The target was coenzyme PQQ synthesis protein D (PqqD) from Synechococcales.

Target sequence: MNSTPESCTYKRNPKAIFTDLDGETALFQSETCDYLILNSTGSEIWQLLKSPLTANEICDKLTDAYEVDPANCRSEVDAFLSIAIEKEVIQS

Starting nanobody, numbered sequentially along the chain: QVQLVESGGGLVQAGDSLRVSCAGSGFTSRIDFMGWFRQAPGKEREFVASINYDGRTLYADSVRGRFTISRDNAESMMYLQMNSLKPEDTAVYYCAAFEIREETSFATVGEIYWGQGTQVTVSS

Here is the predicted structure of the unmutated complex.
Amino acid sequence: MNSTPESCTYKRNPKAIFTDLDGETALFQSETCDYLILNSTGSEIWQLLKSPLTANEICDKLTDAYEVDPANCRSEVDAFLSIAIEKEVIQS
Amino acid sequence: QVQLVESGGGLVQAGDSLRVSCAGSGFTSRIDFMGWFRQAPGKEREFVASINYDGRTLYADSVRGRFTISRDNAESMMYLQMNSLKPEDTAVYYCAAFEIREETSFATVGEIYWGQGTQVTVSS
């Protein structure tokens, strides 16, 4: 079995407009008319994705830079990416 | 149908003031945020200001101190008072409204609606 889900990279959709709302991030997809207001965890992930990253790379950076529980990190990253892809603010 | 209609744009001189308005109708739920964006020719649409249901405001650095956003929740109206206008403020100004559809453990999710835009032109 040679496939690994960790090889998938995620990047911001350039159609997504974003702004900082005093420590939270507002994301707007102008083509789908969807928006998200990200909490602190979601905002940290969004900031990391200024360059494309895999889910494991996102987790590594979160646990290195912030006090994030490593046992919960990947599940939170996966949940964020699932919604963000559904709303087309992130691409894989 | 959700509709946003901007008004109040026009041609003014640098240093002048202008007030633009946005009237909203047709929403099926509470509008969490309303905001103004602008787009100059050949540039991407950029954030200008927003105001949430409770009146908390945010401004882009380029307009902070010169522009004031306000809203009237009862009438679904939003206003942008633009003072000390500069030629670089020249743009089409778009009203935006953010209608909540759901909340999750890490995000509030909803739909953004745009108006057709109103032209603001600031001559030197």

All structures and binding effects described here were predicted by a model, not measured experimentally.

The first mutant carried F98M and T104V in the binder's CDR3 loop. F98 had rested against target Y35, while T104 had no stable partner. The predicted affinity far exceeded that of the starting design, and the mutant became the reference on which further mutations were made. M98 touched target F28 and Y35, V104 grazed target I83, and binder F106 now reached target V68 and V77. The loop may have seated better, although neither mutation could be credited alone.

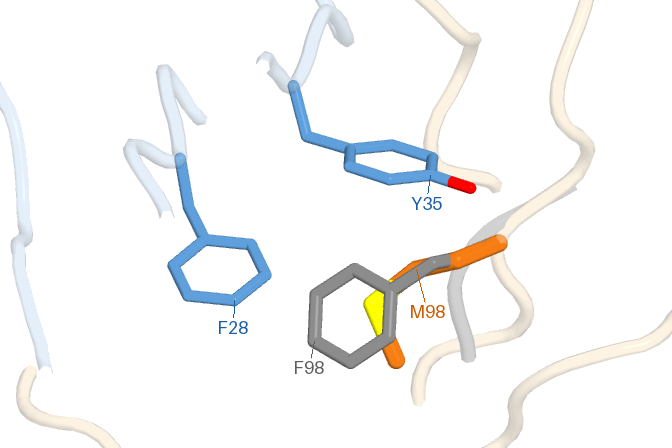
F98M beside target F28 and Y35, with the old side chain gray, the new one orange and target residues blue. Throughout, dashed lines are the polar contacts of just the one model drawn; only those that persist from model to model count as bonds in the text.

E99V and S105F replaced CDR3 residues with only glancing contacts, E99 to target Y35 and S105 to target E76, A79 and F80. The model indicated a weaker interface, so the reference was kept. V99 had no lasting contact, and F105 lay against target E76. Binder F106 lost target V68, suggesting that the mutations disturbed its seating.

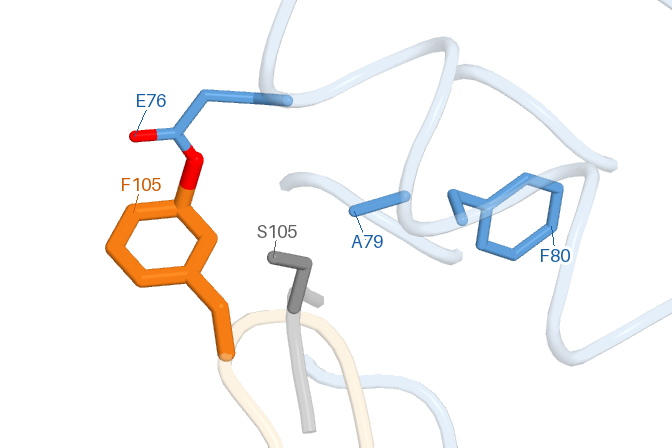
S105F beside target E76, A79 and F80.

Next came F106G and T108I. The F106 ring had nestled among target T41, G42, I45, V68, E76, V77 and F80, a largely helical pocket, and the backbones of binder 106 and 108 had hydrogen-bonded to target N39 and I37, respectively. The computed effect on binding was detrimental. Both bonds survived, but glycine left the pocket empty, the likely cost.

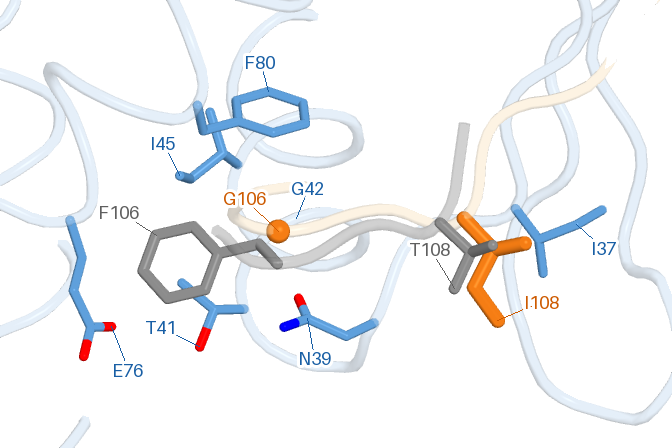
F106G and T108I beside target I37, N39, I45 and F80.

V109I and G110F lay further along CDR3, where V109 had touched target L36 and K87 and G110 had paired with the backbone of target Y35. Grafting them onto the reference improved its predicted grip, and both were retained. I109 contacted target L36 and I83, while F110 kept the backbone bond and covered target Y35 and I37, plausibly burying more of this nonpolar strand. Binder R101 also regained a salt bridge to target D34.

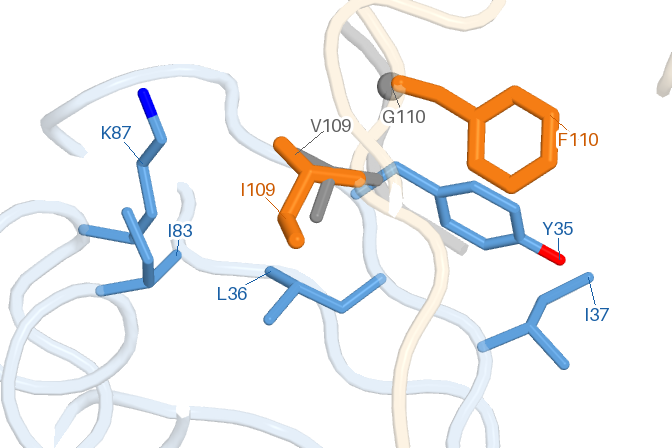
V109I and G110F beside target Y35, L36, I37, I83 and K87.

F106K and T108M changed the pocket residue and the backbone partner of target I37. The expected affinity trailed far behind that of the reference. The binder could not be placed reliably, so its contacts were unknown, but burying lysine's charge in a mostly nonpolar pocket would probably be costly.

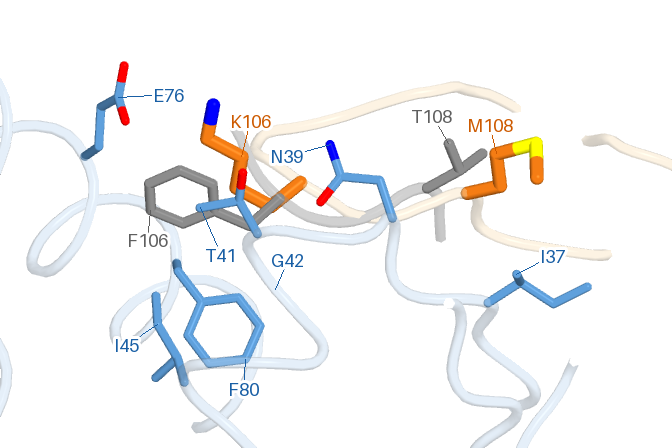
F106K and T108M with target I37, N39, I45 and F80.

F106Q and F110V replaced the rings in the pocket and over target Y35 and I37. According to the model, the interface weakened greatly. Q106 hydrogen-bonded to target N39 and E76 but gave up target I45, V68, V77 and F80, and V110 no longer reached target I37. The polar bonds apparently could not repay the lost hydrophobic contact.

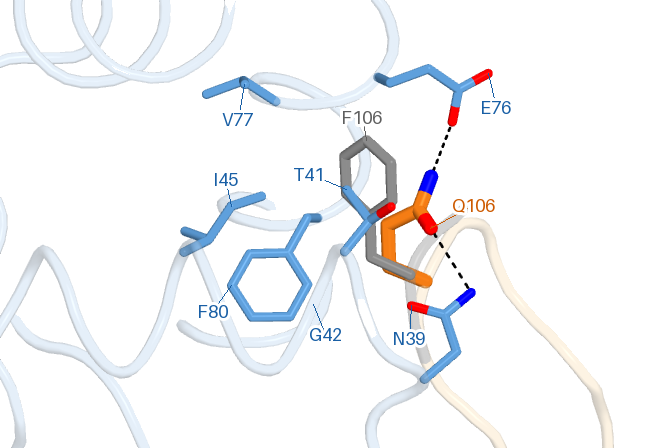
F106Q beside target N39, T41, G42 and E76.

F106L and I109F altered the pocket residue and the contact with target L36 and I83. Their predicted effect on binding was unfavorable. F109 added target K87, but the L106 side chain retained only target T41 and F80, suggesting that leucine, though hydrophobic, filled the pocket poorly.

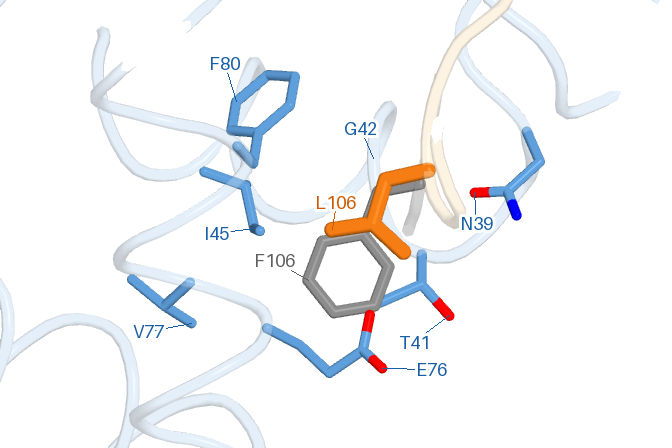
F106L beside target T41, I45, V77 and F80.

R101K and S105P followed in CDR3. R101 had formed a salt bridge with target D34 near the like-charged target K87, and S105 had brushed target E76 and F80. Adding the pair left the modelled grip about unchanged, and it was not adopted. K101 lost the bridge but stayed near K87, whereas P105 settled against target E76 and A79. Loss and gain may have cancelled.

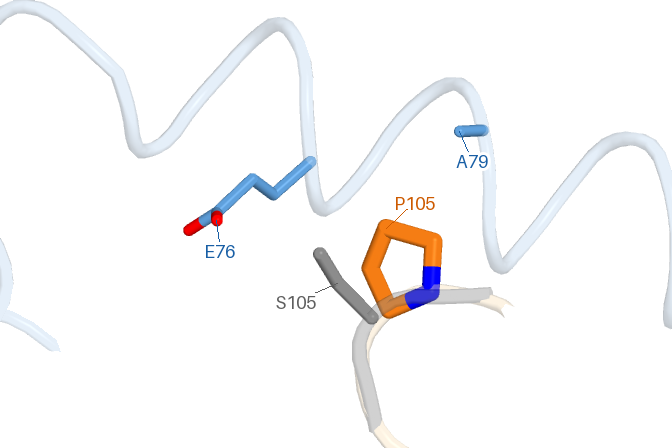
S105P beside target E76 and A79.

F33I in CDR1 and L58Y in CDR2 replaced residues touching target I37 and L21, respectively. The computed affinity exceeded that of the reference, and both were carried forward. I33 only skimmed target Y35 and I37, Y58 stayed on target L21, and binder A107 gained target L38. Tyrosine may have covered L21 more broadly, but the contacts did not clearly explain the gain.

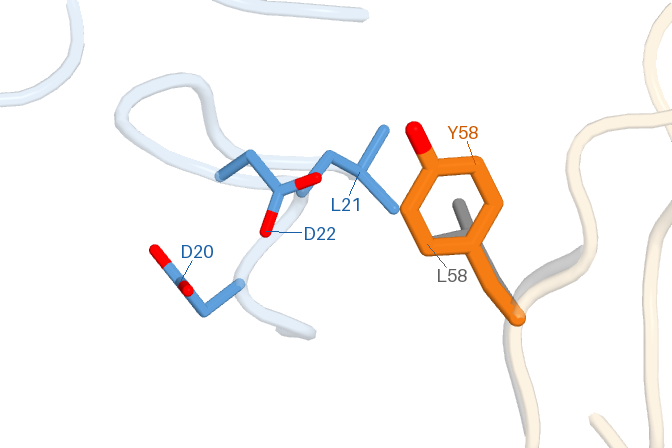
L58Y beside target D20, L21 and D22, with the old binder laid onto the new pose.

F106L and F110L exchanged the pocket ring and the ring lying across target Y35, L36 and I37. The model reported a weaker interface. L110 preserved its partners, while L106 again lost most of the pocket, making position 106 the likelier cause.

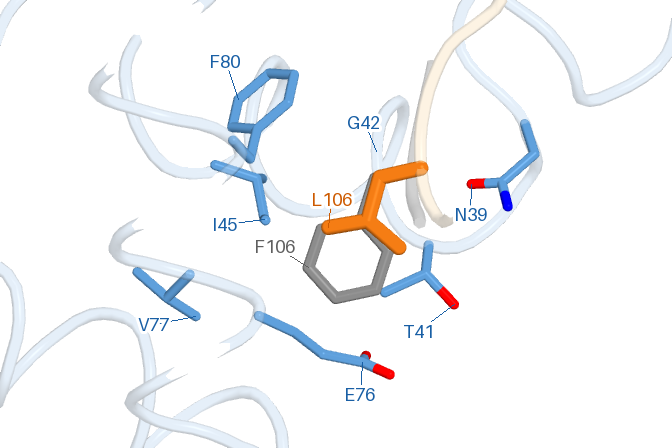
F106L beside target T41, G42, I45 and F80.

S105P was then paired with E111R in CDR3. S105 had touched target E76 and made a backbone hydrogen bond with target N39, whereas E111 had no consistent contact. The predicted effect on binding was favorable, and this mutant became the reference. P105 met target E76 and A79, R111 met target C33, and binder F47 and Y58 gained contacts around target L21. Proline may have stiffened the loop, but its earlier neutral pairing left room for a contribution from arginine or the changed background.

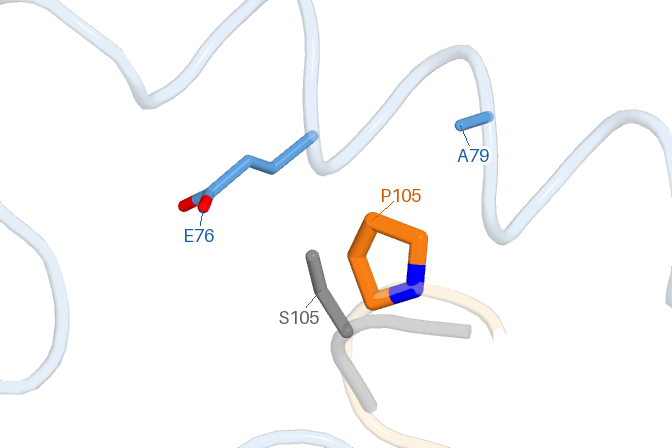
S105P with target E76 and A79.

F106V and I112V changed the pocket residue and a CDR3 residue that had spanned target C33, D34 and Y35. Introducing them greatly loosened the predicted grip. The V106 side chain reached only target F80, and V112 kept only target Y35, losing a backbone bond to target C33. Valine was probably too small at one or both sites.

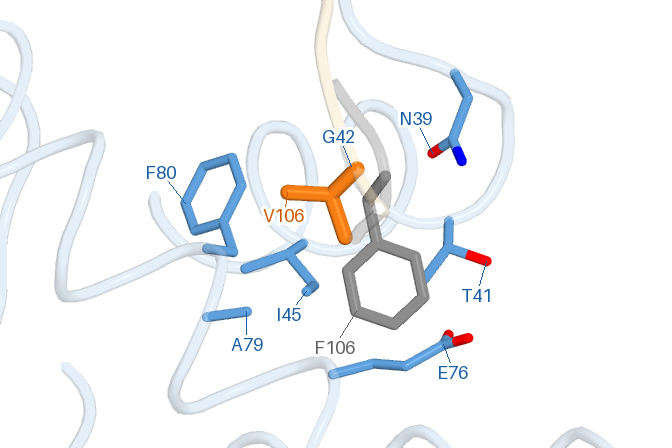
F106V beside target N39, I45 and F80.

In CDR2, N52D and Y58N replaced a residue without a stable partner and the ring against target L21 and D22. The modelled affinity fell far below that of the reference. D52 remained unengaged, and N58 lost D22. Removing the ring may have mattered, as may adding a negative charge.

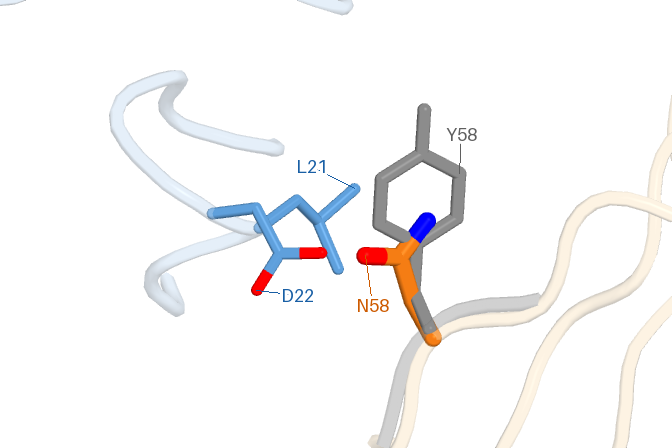
Y58N beside target L21 and D22.

P105Y and F110M altered the contacts with target E76 and A79 and with target Y35 and I37, respectively. The model predicted a much weaker interface. Y105 lost A79, while M110 kept both partners. These small differences hardly explained so large a drop, though proline's rigidity or phenylalanine's flat face may have been missed.

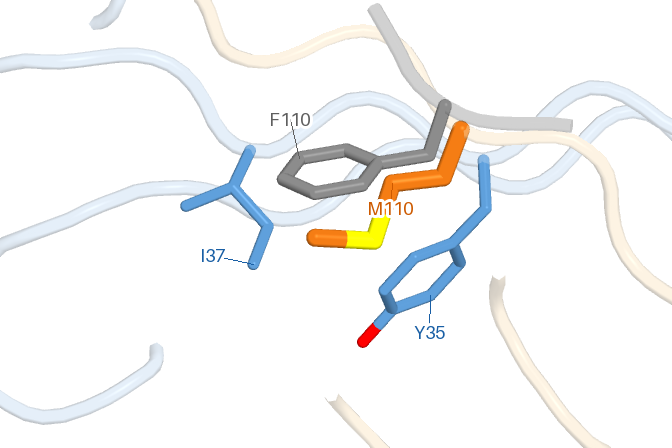
F110M beside target Y35 and I37.

Y58F was combined with E102G in CDR3. Y58 had lain against target L21 and D22, and E102 had grazed target I83. The computed effect on binding was roughly neutral, and the reference stood. F58 held both contacts and G102 made none, suggesting that the tyrosine hydroxyl and the glutamate contributed little.

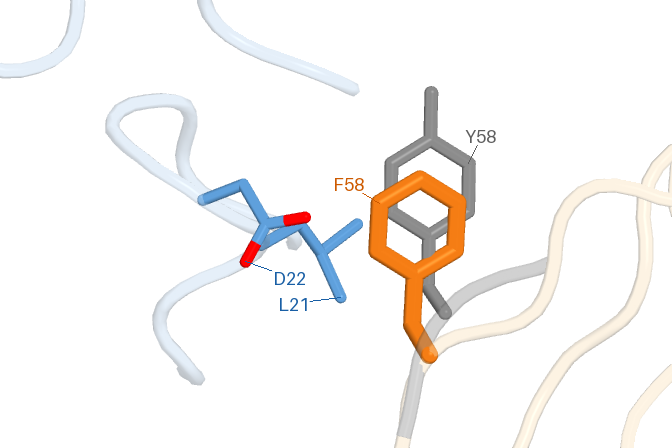
Y58F beside target L21 and D22.

F106W and I112W replaced the pocket residue and the residue spanning target C33 to Y35. Grafting them onto the reference sharply loosened its expected grip. The binder shifted, W106 lay against target L36, L38, F80, I83 and A84, and W112 lost the backbone bond to target C33. New salt bridges appeared elsewhere, but framework contacts were lost. One or both tryptophans were probably too bulky for the original fit.

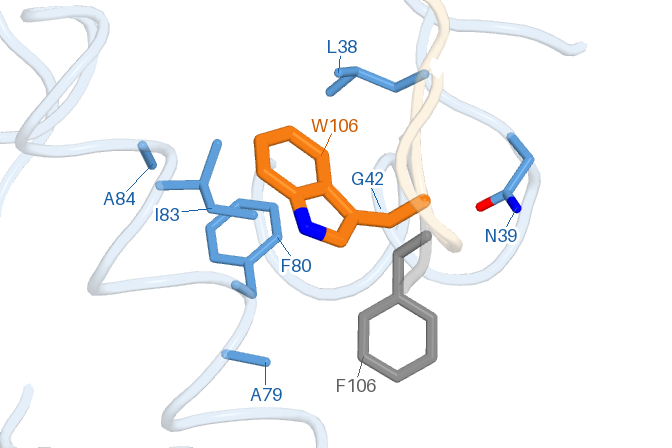
F106W beside target L38, F80, I83 and A84.

V104W and F110W changed residues resting on target I83 and on target Y35 and I37, respectively. The predicted affinity trailed that of the reference by a wide margin. No reliable binding arrangement emerged, so crowding by the larger rings remained a conjecture.

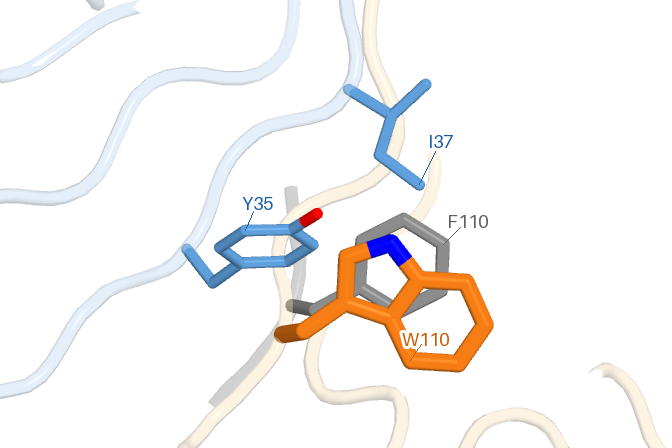
F110W with target Y35 and I37.

The best design overall carried F33I, L58Y, F98M, T104V, S105P, V109I, G110F and E111R. Its interface was modelled with confidence, and its predicted binding far surpassed that of the starting nanobody.

Final sequence: QVQLVESGGGLVQAGDSLRVSCAGSGFTSRIDIMGWFRQAPGKEREFVASINYDGRTYYADSVRGRFTISRDNAESMMYLQMNSLKPEDTAVYYCAAMEIREEVPFATIFRIYWGQGTQVTVSS

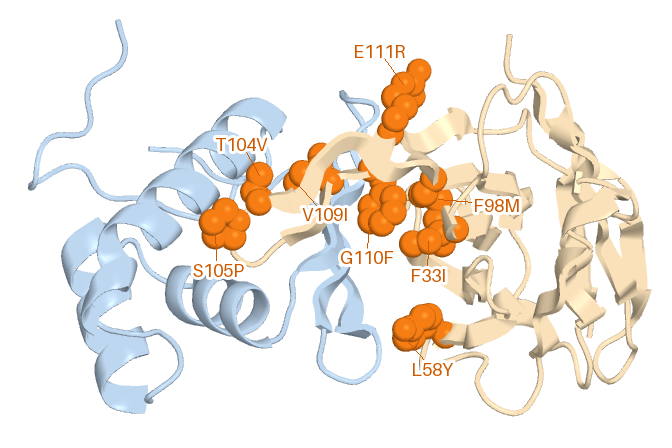
The final complex, with the target pale blue, the binder pale orange and side chains that differ from the start as orange spheres.

The predictions favored a CDR3 whose backbone at 106, 108, 110 and 112 paired with target N39, I37, Y35 and C33, and whose F106 filled the helical pocket. Around this core they favored phenylalanine at binder 110 over target Y35 and I37, medium-sized hydrophobic residues at 98, 104, 109 and 112, and proline at 105 together with arginine at 111. An aromatic residue at binder 58 suited target L21 and D22, while framework F37, F47 and W114 covered the target's strands. Because mutations came in pairs, these individual preferences remained inferences. The predictions argued against tryptophans at the CDR3 positions tried, against shrinking 58 or 112, and above all against replacing F106, since every mutant with a smaller, larger, polar or charged residue there fared worse.